The starting design was a nanobody modelled against the beta strands of protein ApaG from Bdellovibrio bacteriovorus. Every structure and binding outcome here comes from computation, not experiment.

Target sequence: MQKTSIPDFQITAKVVYVPSESRPDEGYHFFAYKITITNTGSTPAQLMSRHWVITDALGKKEEVRGPGVVGLQPKIQPGQTFEYDSACPLTTSTGSMVGRYFFVGESGESFSVEVPEFYLIAPLALH

Starting nanobody: EVQLVESGGGVVQPGRSLRLSCAASGFLISSDSMHWVRQAPGKGLEWIGNINLVGWTSYNPSLKSLVTISRDDSTNTLYLQMNSLRAEDTAIYYCARESMIEPKDYFDYWGKGTLVTVSS

The predicted pose of the binder on its target:
């Protein structure tokens, strides 16, 4: 059995459509999302930056890159969960986000963790 | 004009609780993500947590059991409840508004801060 030094992370996303901030008749659909990041490995790692690819229903892609999250580069200890929320407006009533967080491990090694694609779906789009 | 004014700071004994307020004007706090951030003497900024437009809260994991963020939409006021205060909680406490119009997560407006000193 071969051991690796790659830390294990579990990342989940929770999404809601926000009708009060949306203007569907003007092509403005506002979604709030919360990301939960849990270090399930045995060594700490510091979150350095993020990358999002946002795809609308017409296949148009937008990219967002930035340092850390909420102005922070948190060091996430084994067993620790870090949560934050943000928002994503779309010009279509549906779309998706897929992303990647970039970390530096305790020994200075760089690695990244994928956030599996999650969907942004306005309630009326389910008809 | 957007303004944020913190209050409720002062000298408090270790082990006690304190509630800070942040009065907002020029915008509705119910439409944005509002944050508390602190800065201890000689240290950098430390994020405490937030409450967003849908009422979700998130907290710095090291502080999660000691703090609660809430808001009162009728008075347009943000609150920070702090319990079991320690000397290391001595800091200037700021409220801040996160820009959520684009997929950005930085703070575009800050209050002036309120000083909390935890001392016997």
């Amino acid at each position: 059995m071969q051991k690796t030094s790659i830390p294990d992370f579990q990342i989940t996303a929770k999404v809601v459509y926000v009708p009060s901030e949306s203007r569907p008749d003007e092509g403005y659909h506002f979604f709030a999302y919360k990301i939960t990041i849990t270090n399930t490995g045995s060594t700490p790692a510091q979150l350095m930056s993020r990358h999002w690819v946002i795809t609308d229903a017409l296949g148009k892609k937008e990219e967002v890159r930035g340092p850390g999250v909420v102005g922070l580069q948190p060091k996430i200890q084994p067993g620790q969960t870090f949560e934050y929320d943000s928002a994503c407006p779309l010009t279509t009533s549906t779309g998706s986000m897929v992303g990647r967080y970039f970390f530096v491990g305790e020994s200075g090694e760089s690695f990244s963790v994928e956030v599996p694609e999650f969907y942004l779906i306005a309630p009326l789009a389910l008809h | 004009e957007v303004q944020l004014v913190e209050s409720g700071g002062g000298v408090v004994q270790p082990g006690r609780s304190l509630r800070l307020s942040c009065a907002a004007s020029g915008f509705l706090i119910s439409s944005d993500s509002m944050h508390w951030v602190r800065q201890a003497p000689g240290k950098g900024l430390e994020w405490i947590g937030n409450i967003n437009l849908v009422g979700w809260t998130s907290y710095n994991p090291s502080l999660k059991s000691l703090v609660t963020i809430s808001r009162d939409d009728s008075t347009n006021t943000l609150y920070l409840q702090m319990n079991s205060l320690r000397a290391e909680d001595t800091a200037i406490y700021y409220c801040a508004r996160e820009s959520m119009i684009e997929p950005k997560d930085y703070f575009d407006y800050w209050g002036k801060g309120t000083l909390v000193t935890v001392s016997s």

CDR2 supplied most of the interface. Its W56 lay across target K14, V16, A32, Y33 and K34, while its N50 and N52 hydrogen-bonded to target D85. The framework rested against target F82, and CDR3 reached target R50 and S86. Numbering is sequential along each chain, and residues belong to the binder unless marked as the target's.

## Step 1: Position 104

The first change, K to T at position 104, replaced a CDR3 lysine that grazed target S86. Predicted affinity held steady, and the starting design was retained. Threonine found no lasting partner, suggesting that the lysine had contributed little.

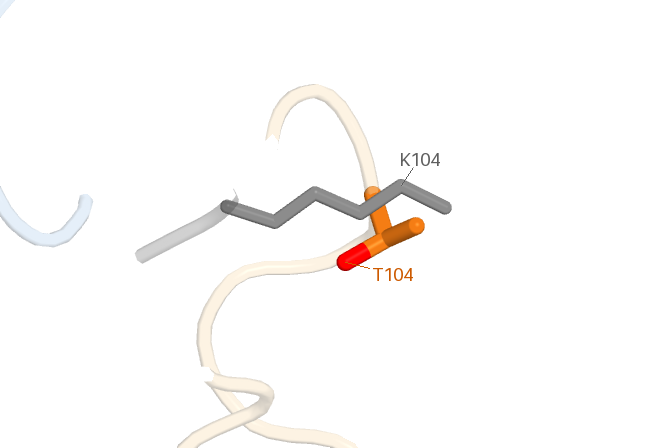
K to T at position 104, old binder overlaid on the new pose, with the old side chain gray, the new orange, and no target residue (otherwise blue) within range. Throughout, dashed lines are the polar contacts of just the one model drawn; a bond that most other predictions lack is treated as absent in the text.

## Step 2: Position 52

N to Y at position 52 enlarged a CDR2 residue hydrogen-bonded to target D85. The calculation strongly disfavored it. Tyrosine lay against target A32, D85 and S86 and bonded to nearby backbone, but both asparagine bonds to D85 disappeared. The added packing probably could not repay leaving that carboxylate without its donors.

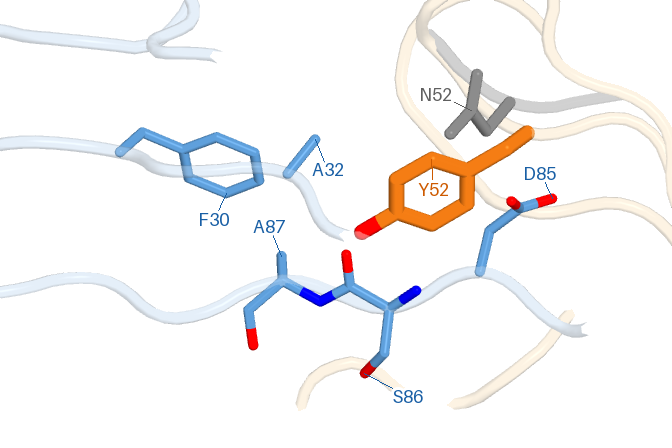
N to Y at position 52, with target F30, A32, D85, S86 and A87.

## Step 3: Position 100

In CDR3, M to F at position 100 exchanged a methionine resting on target S86. The change was computed to be roughly neutral. Phenylalanine made no stable contact, though new hydrogen bonds from K104 to target V70 and S86 may have compensated.

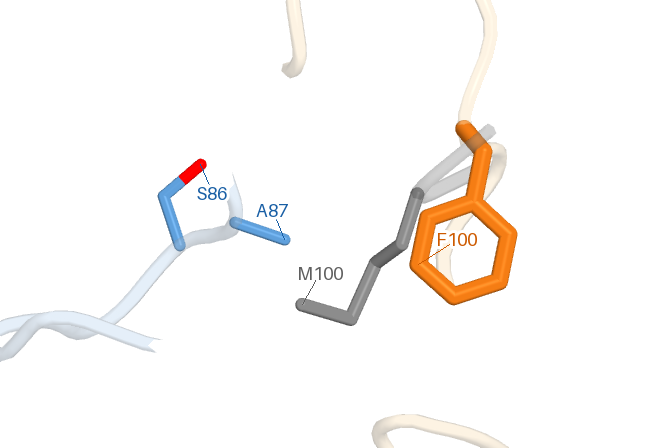
M to F at position 100, beside target S86 and A87.

## Step 4: Positions 33 and 105

S to Y at position 33 in CDR1 accompanied D to A at position 105 in CDR3. The serine had brushed target D85, and the aspartate had formed a salt bridge with target R50. Predicted affinity fell sharply, and no reliable pose emerged. Crowding, the missing charge or both could have been responsible.

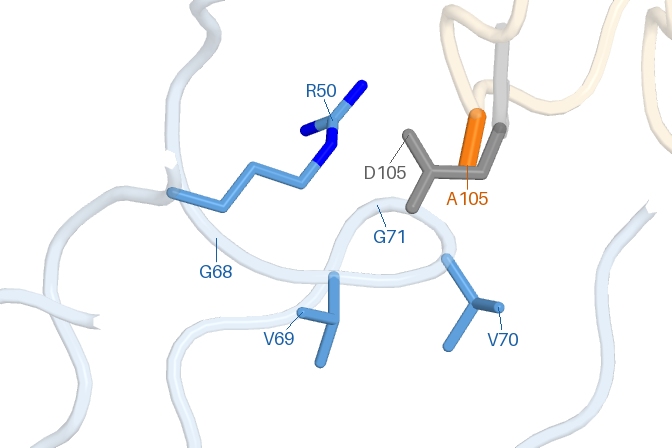
D to A at position 105, with target R50 and G68 through G71.

## Step 5: Position 50

N to R at position 50 put a positive charge where CDR2 had hydrogen-bonded to target D85. This was predicted to impair binding severely. The nanobody could not be placed with confidence; despite its complementary charge, arginine may have been too long.

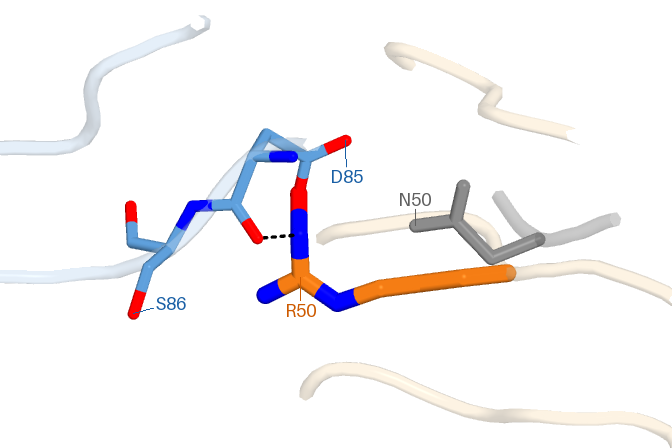
N to R at position 50, near target D85 and S86.

## Step 6: Position 56

W to Y at position 56 altered the CDR2 ring spanning target K14, V16 and A32 through K34. The change was computed to be highly unfavorable. With no dependable pose, the cause was uncertain, but tyrosine probably covered too little of the two strands.

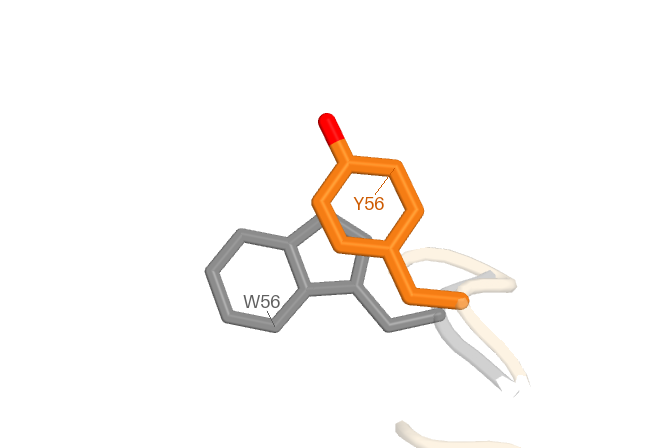
W to Y at position 56, old binder overlaid on the new pose, with no target residue in range.

## Step 7: Position 58

S to N at position 58 lengthened a CDR2 side chain lying against target E83. Predicted affinity rose, making this the best design so far. Asparagine hydrogen-bonded to target K34 and D85 and touched E83 and Y84, while binder W56 also met D85. The amide apparently reached polar partners that serine could not.

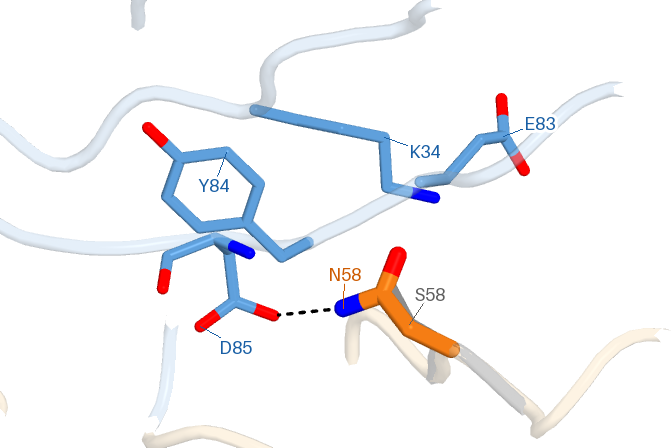
S to N at position 58, with target K34, E83, Y84 and D85.

## Step 8: Position 101

With N58 carried forward, I to W at position 101 enlarged a CDR3 contact with target P89. Predicted binding was essentially unchanged. Tryptophan kept that contact and added target Y28, but W56 lost target D85 and P103 lost target V64, perhaps cancelling the gain.

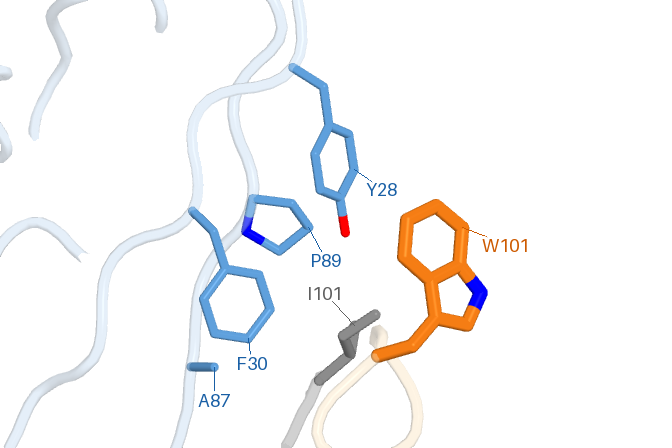
I to W at position 101, among target Y28, F30, A87 and P89.

## Step 9: Positions 56 and 58

W to Q at position 56 and N to Y at position 58 replaced both the strand-covering ring and the amide bonded to target K34 and D85. Together they were predicted to diminish binding greatly. No credible pose remained, plausibly because packing and hydrogen bonds were removed at once.

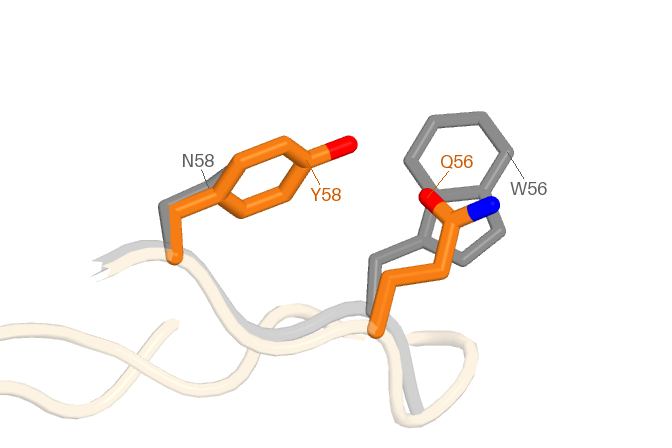
W to Q at position 56 and N to Y at position 58, old binder overlaid on the new pose, with no target residue in range.

## Step 10: Position 104

K to R at position 104 preserved the charge of a residue skimming target R50 and S86. The calculation showed no real preference. Arginine bonded to target R50 through its own backbone, an interaction that needs no particular side chain.

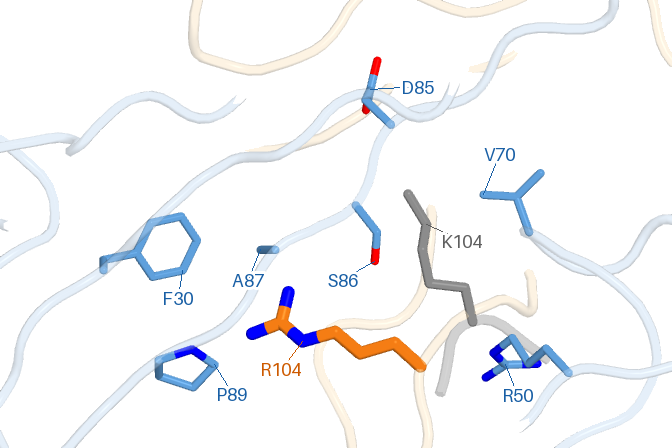
K to R at position 104, with target residues including R50, V70 and S86.

## Step 11: Position 31

In CDR1, S to R at position 31 replaced a serine that scarcely reached target E21. The change was predicted to boost binding and joined N58 in the best design so far. Arginine formed a salt bridge with that glutamate, probably because it offered both length and opposite charge.

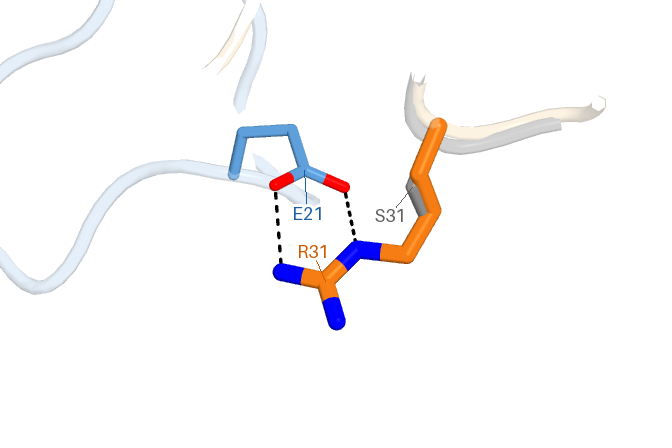
S to R at position 31, beside target E21.

## Step 12: Position 105

D to V at position 105 removed the acid paired with target R50. Predicted affinity hardly moved. Valine had no steady partner, but Y106 hydrogen-bonded to that arginine, possibly substituting for the salt bridge.

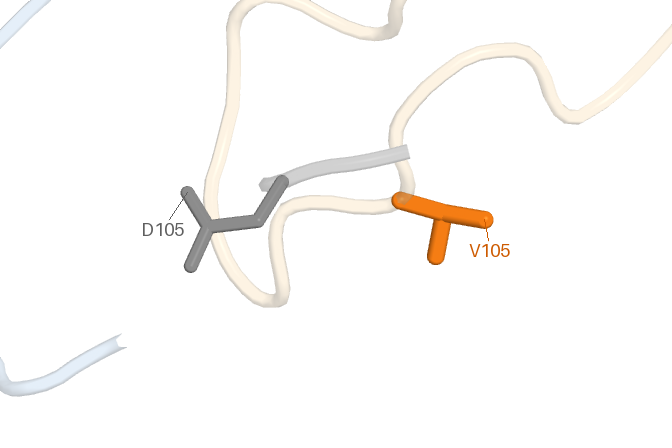
D to V at position 105, old binder overlaid on the new pose, with no target residue in range.

## Step 13: Position 105

D to M at position 105 replaced the same salt-bridging aspartate with a longer nonpolar chain. The computed effect was negligible, so aspartate stayed. Methionine settled against target R50, V69 and V70, suggesting that packing could stand in for charge.

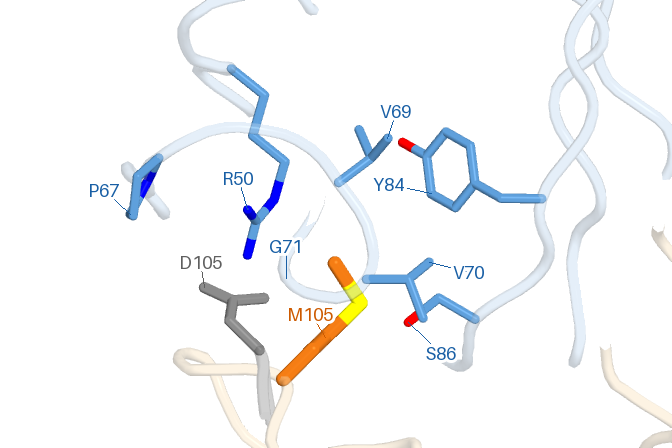
D to M at position 105, with target residues including R50, V69 and V70.

## Step 14: Positions 98 and 103

CDR3 received E to K at position 98 and P to G at position 103. The glutamate had touched target V70, whereas the proline had no persistent contact. The pair was favored by the calculation and entered the best design so far.

Lysine still touched target V70, glycine grazed target R50 and V64, and the M100 backbone gained hydrogen bonds to target S86 and A87. A more flexible loop, or less negative charge near target D85, might explain the gain, but neither change was tested alone.

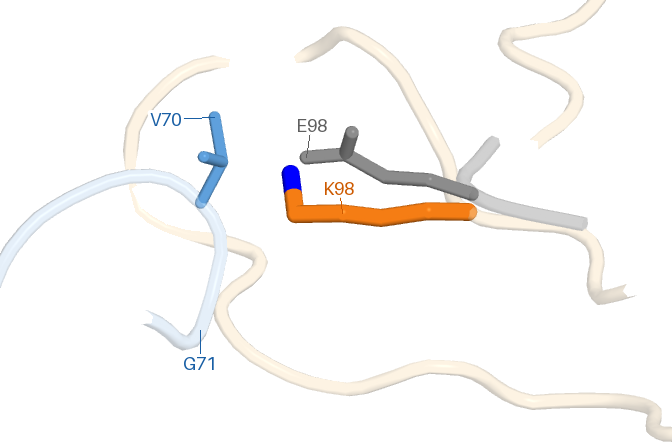
E to K at position 98, near target V70 and G71.

## Step 15: Position 34

M to F at position 34 changed a CDR1 residue with no sustained target contact. Predicted binding stayed level. Phenylalanine made none either, consistent with a position that usually faces the nanobody's core.

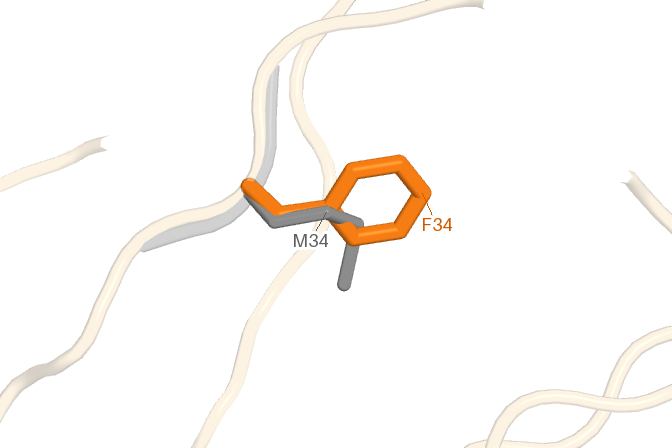
M to F at position 34, with no target residue close enough to show.

## Step 16: Position 100

M to Y at position 100 replaced a residue that now held target S86 and A87 through packing and backbone bonds. The calculation rated the two designs about equally. Tyrosine reached target F30 and hydrogen-bonded to target D85, but the backbone bonds vanished, in what looked like an even trade.

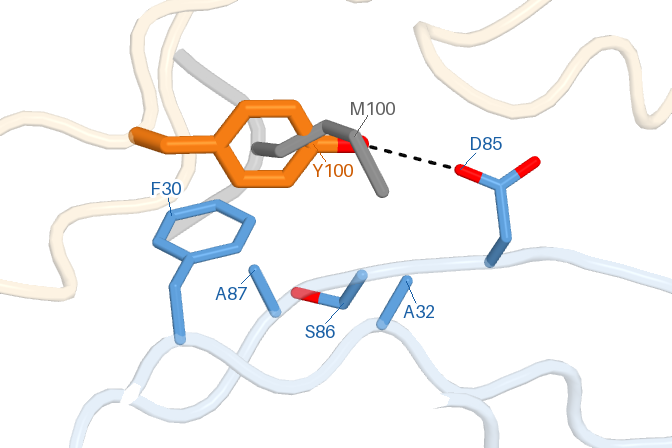
M to Y at position 100, with target F30, A32, D85, S86 and A87.

## Step 17: Position 98

K to V at position 98 removed a charge beside target V70. Predicted affinity remained similar. Valine kept the contact, so a positive charge seemed unnecessary. M100 lost its backbone bonds, casting doubt on their importance in step 14.

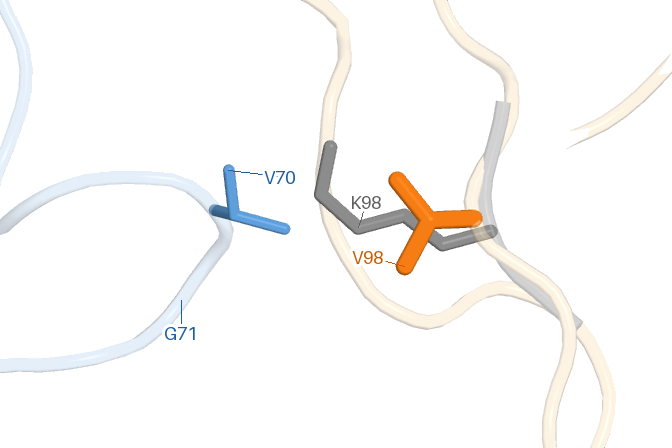
K to V at position 98, beside target V70 and G71.

## Step 18: Positions 58 and 98

N to S at position 58 removed the amide bonded to target K34 and D85, while K to R at position 98 altered a contact with target V70. The combination was computed to make little difference and was not kept.

Serine touched only target E83, arginine stayed on target V70, and E102 gained a hydrogen bond to target W52. The contacts did not clearly explain why losing N58 was tolerated here.

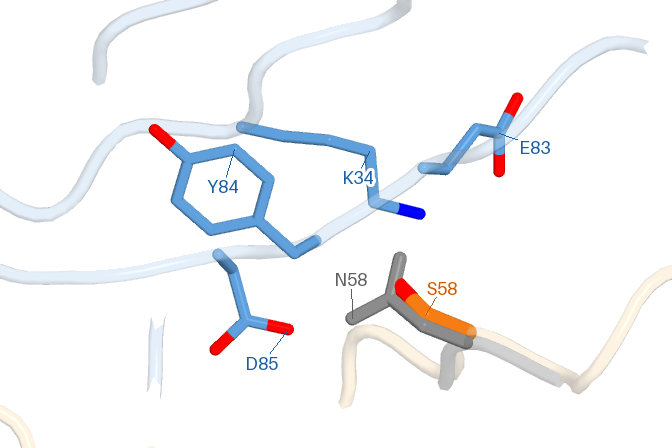
N to S at position 58, with target K34, E83, Y84 and D85.

## The resulting design

The best design overall came from step 14 and carried R31, N58, K98 and G103. Its predicted affinity was far above that of the start.

Final nanobody: EVQLVESGGGVVQPGRSLRLSCAASGFLISRDSMHWVRQAPGKGLEWIGNINLVGWTNYNPSLKSLVTISRDDSTNTLYLQMNSLRAEDTAIYYCARKSMIEGKDYFDYWGKGTLVTVSS

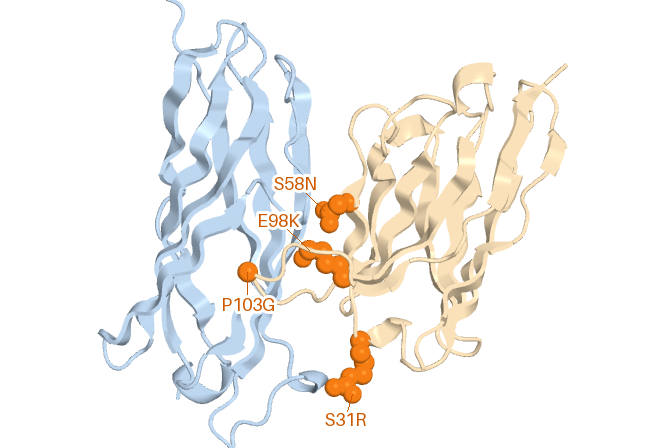
The final complex, with the target pale blue, the binder pale orange and the changed side chains as orange spheres.

Against ApaG, the predictions favored a binder anchored by CDR2, with a broad tryptophan at position 56 across the strands and compact hydrogen-bond donors at 50 and 52 for target D85. Asparagine at 58 extended that network, although its value seemed to depend on context. They also favored a long, positive side chain at 31 for target E21, and K98 together with G103. Nonpolar contacts from W47, L53, V54 and P61 were present at both start and finish, but these positions were never varied.

CDR3 was more forgiving, accepting alternatives at 98, 100, 101, 104 and 105. The changes to avoid, according to the calculations, were bulky replacements at 50 or 52, a smaller ring at 56, and the pairs Q56 with Y58 and Y33 with A105. Since position 105 could lose its charge in other designs, tyrosine at 33 was the likelier culprit in that last pair, again suggesting little spare room around target D85.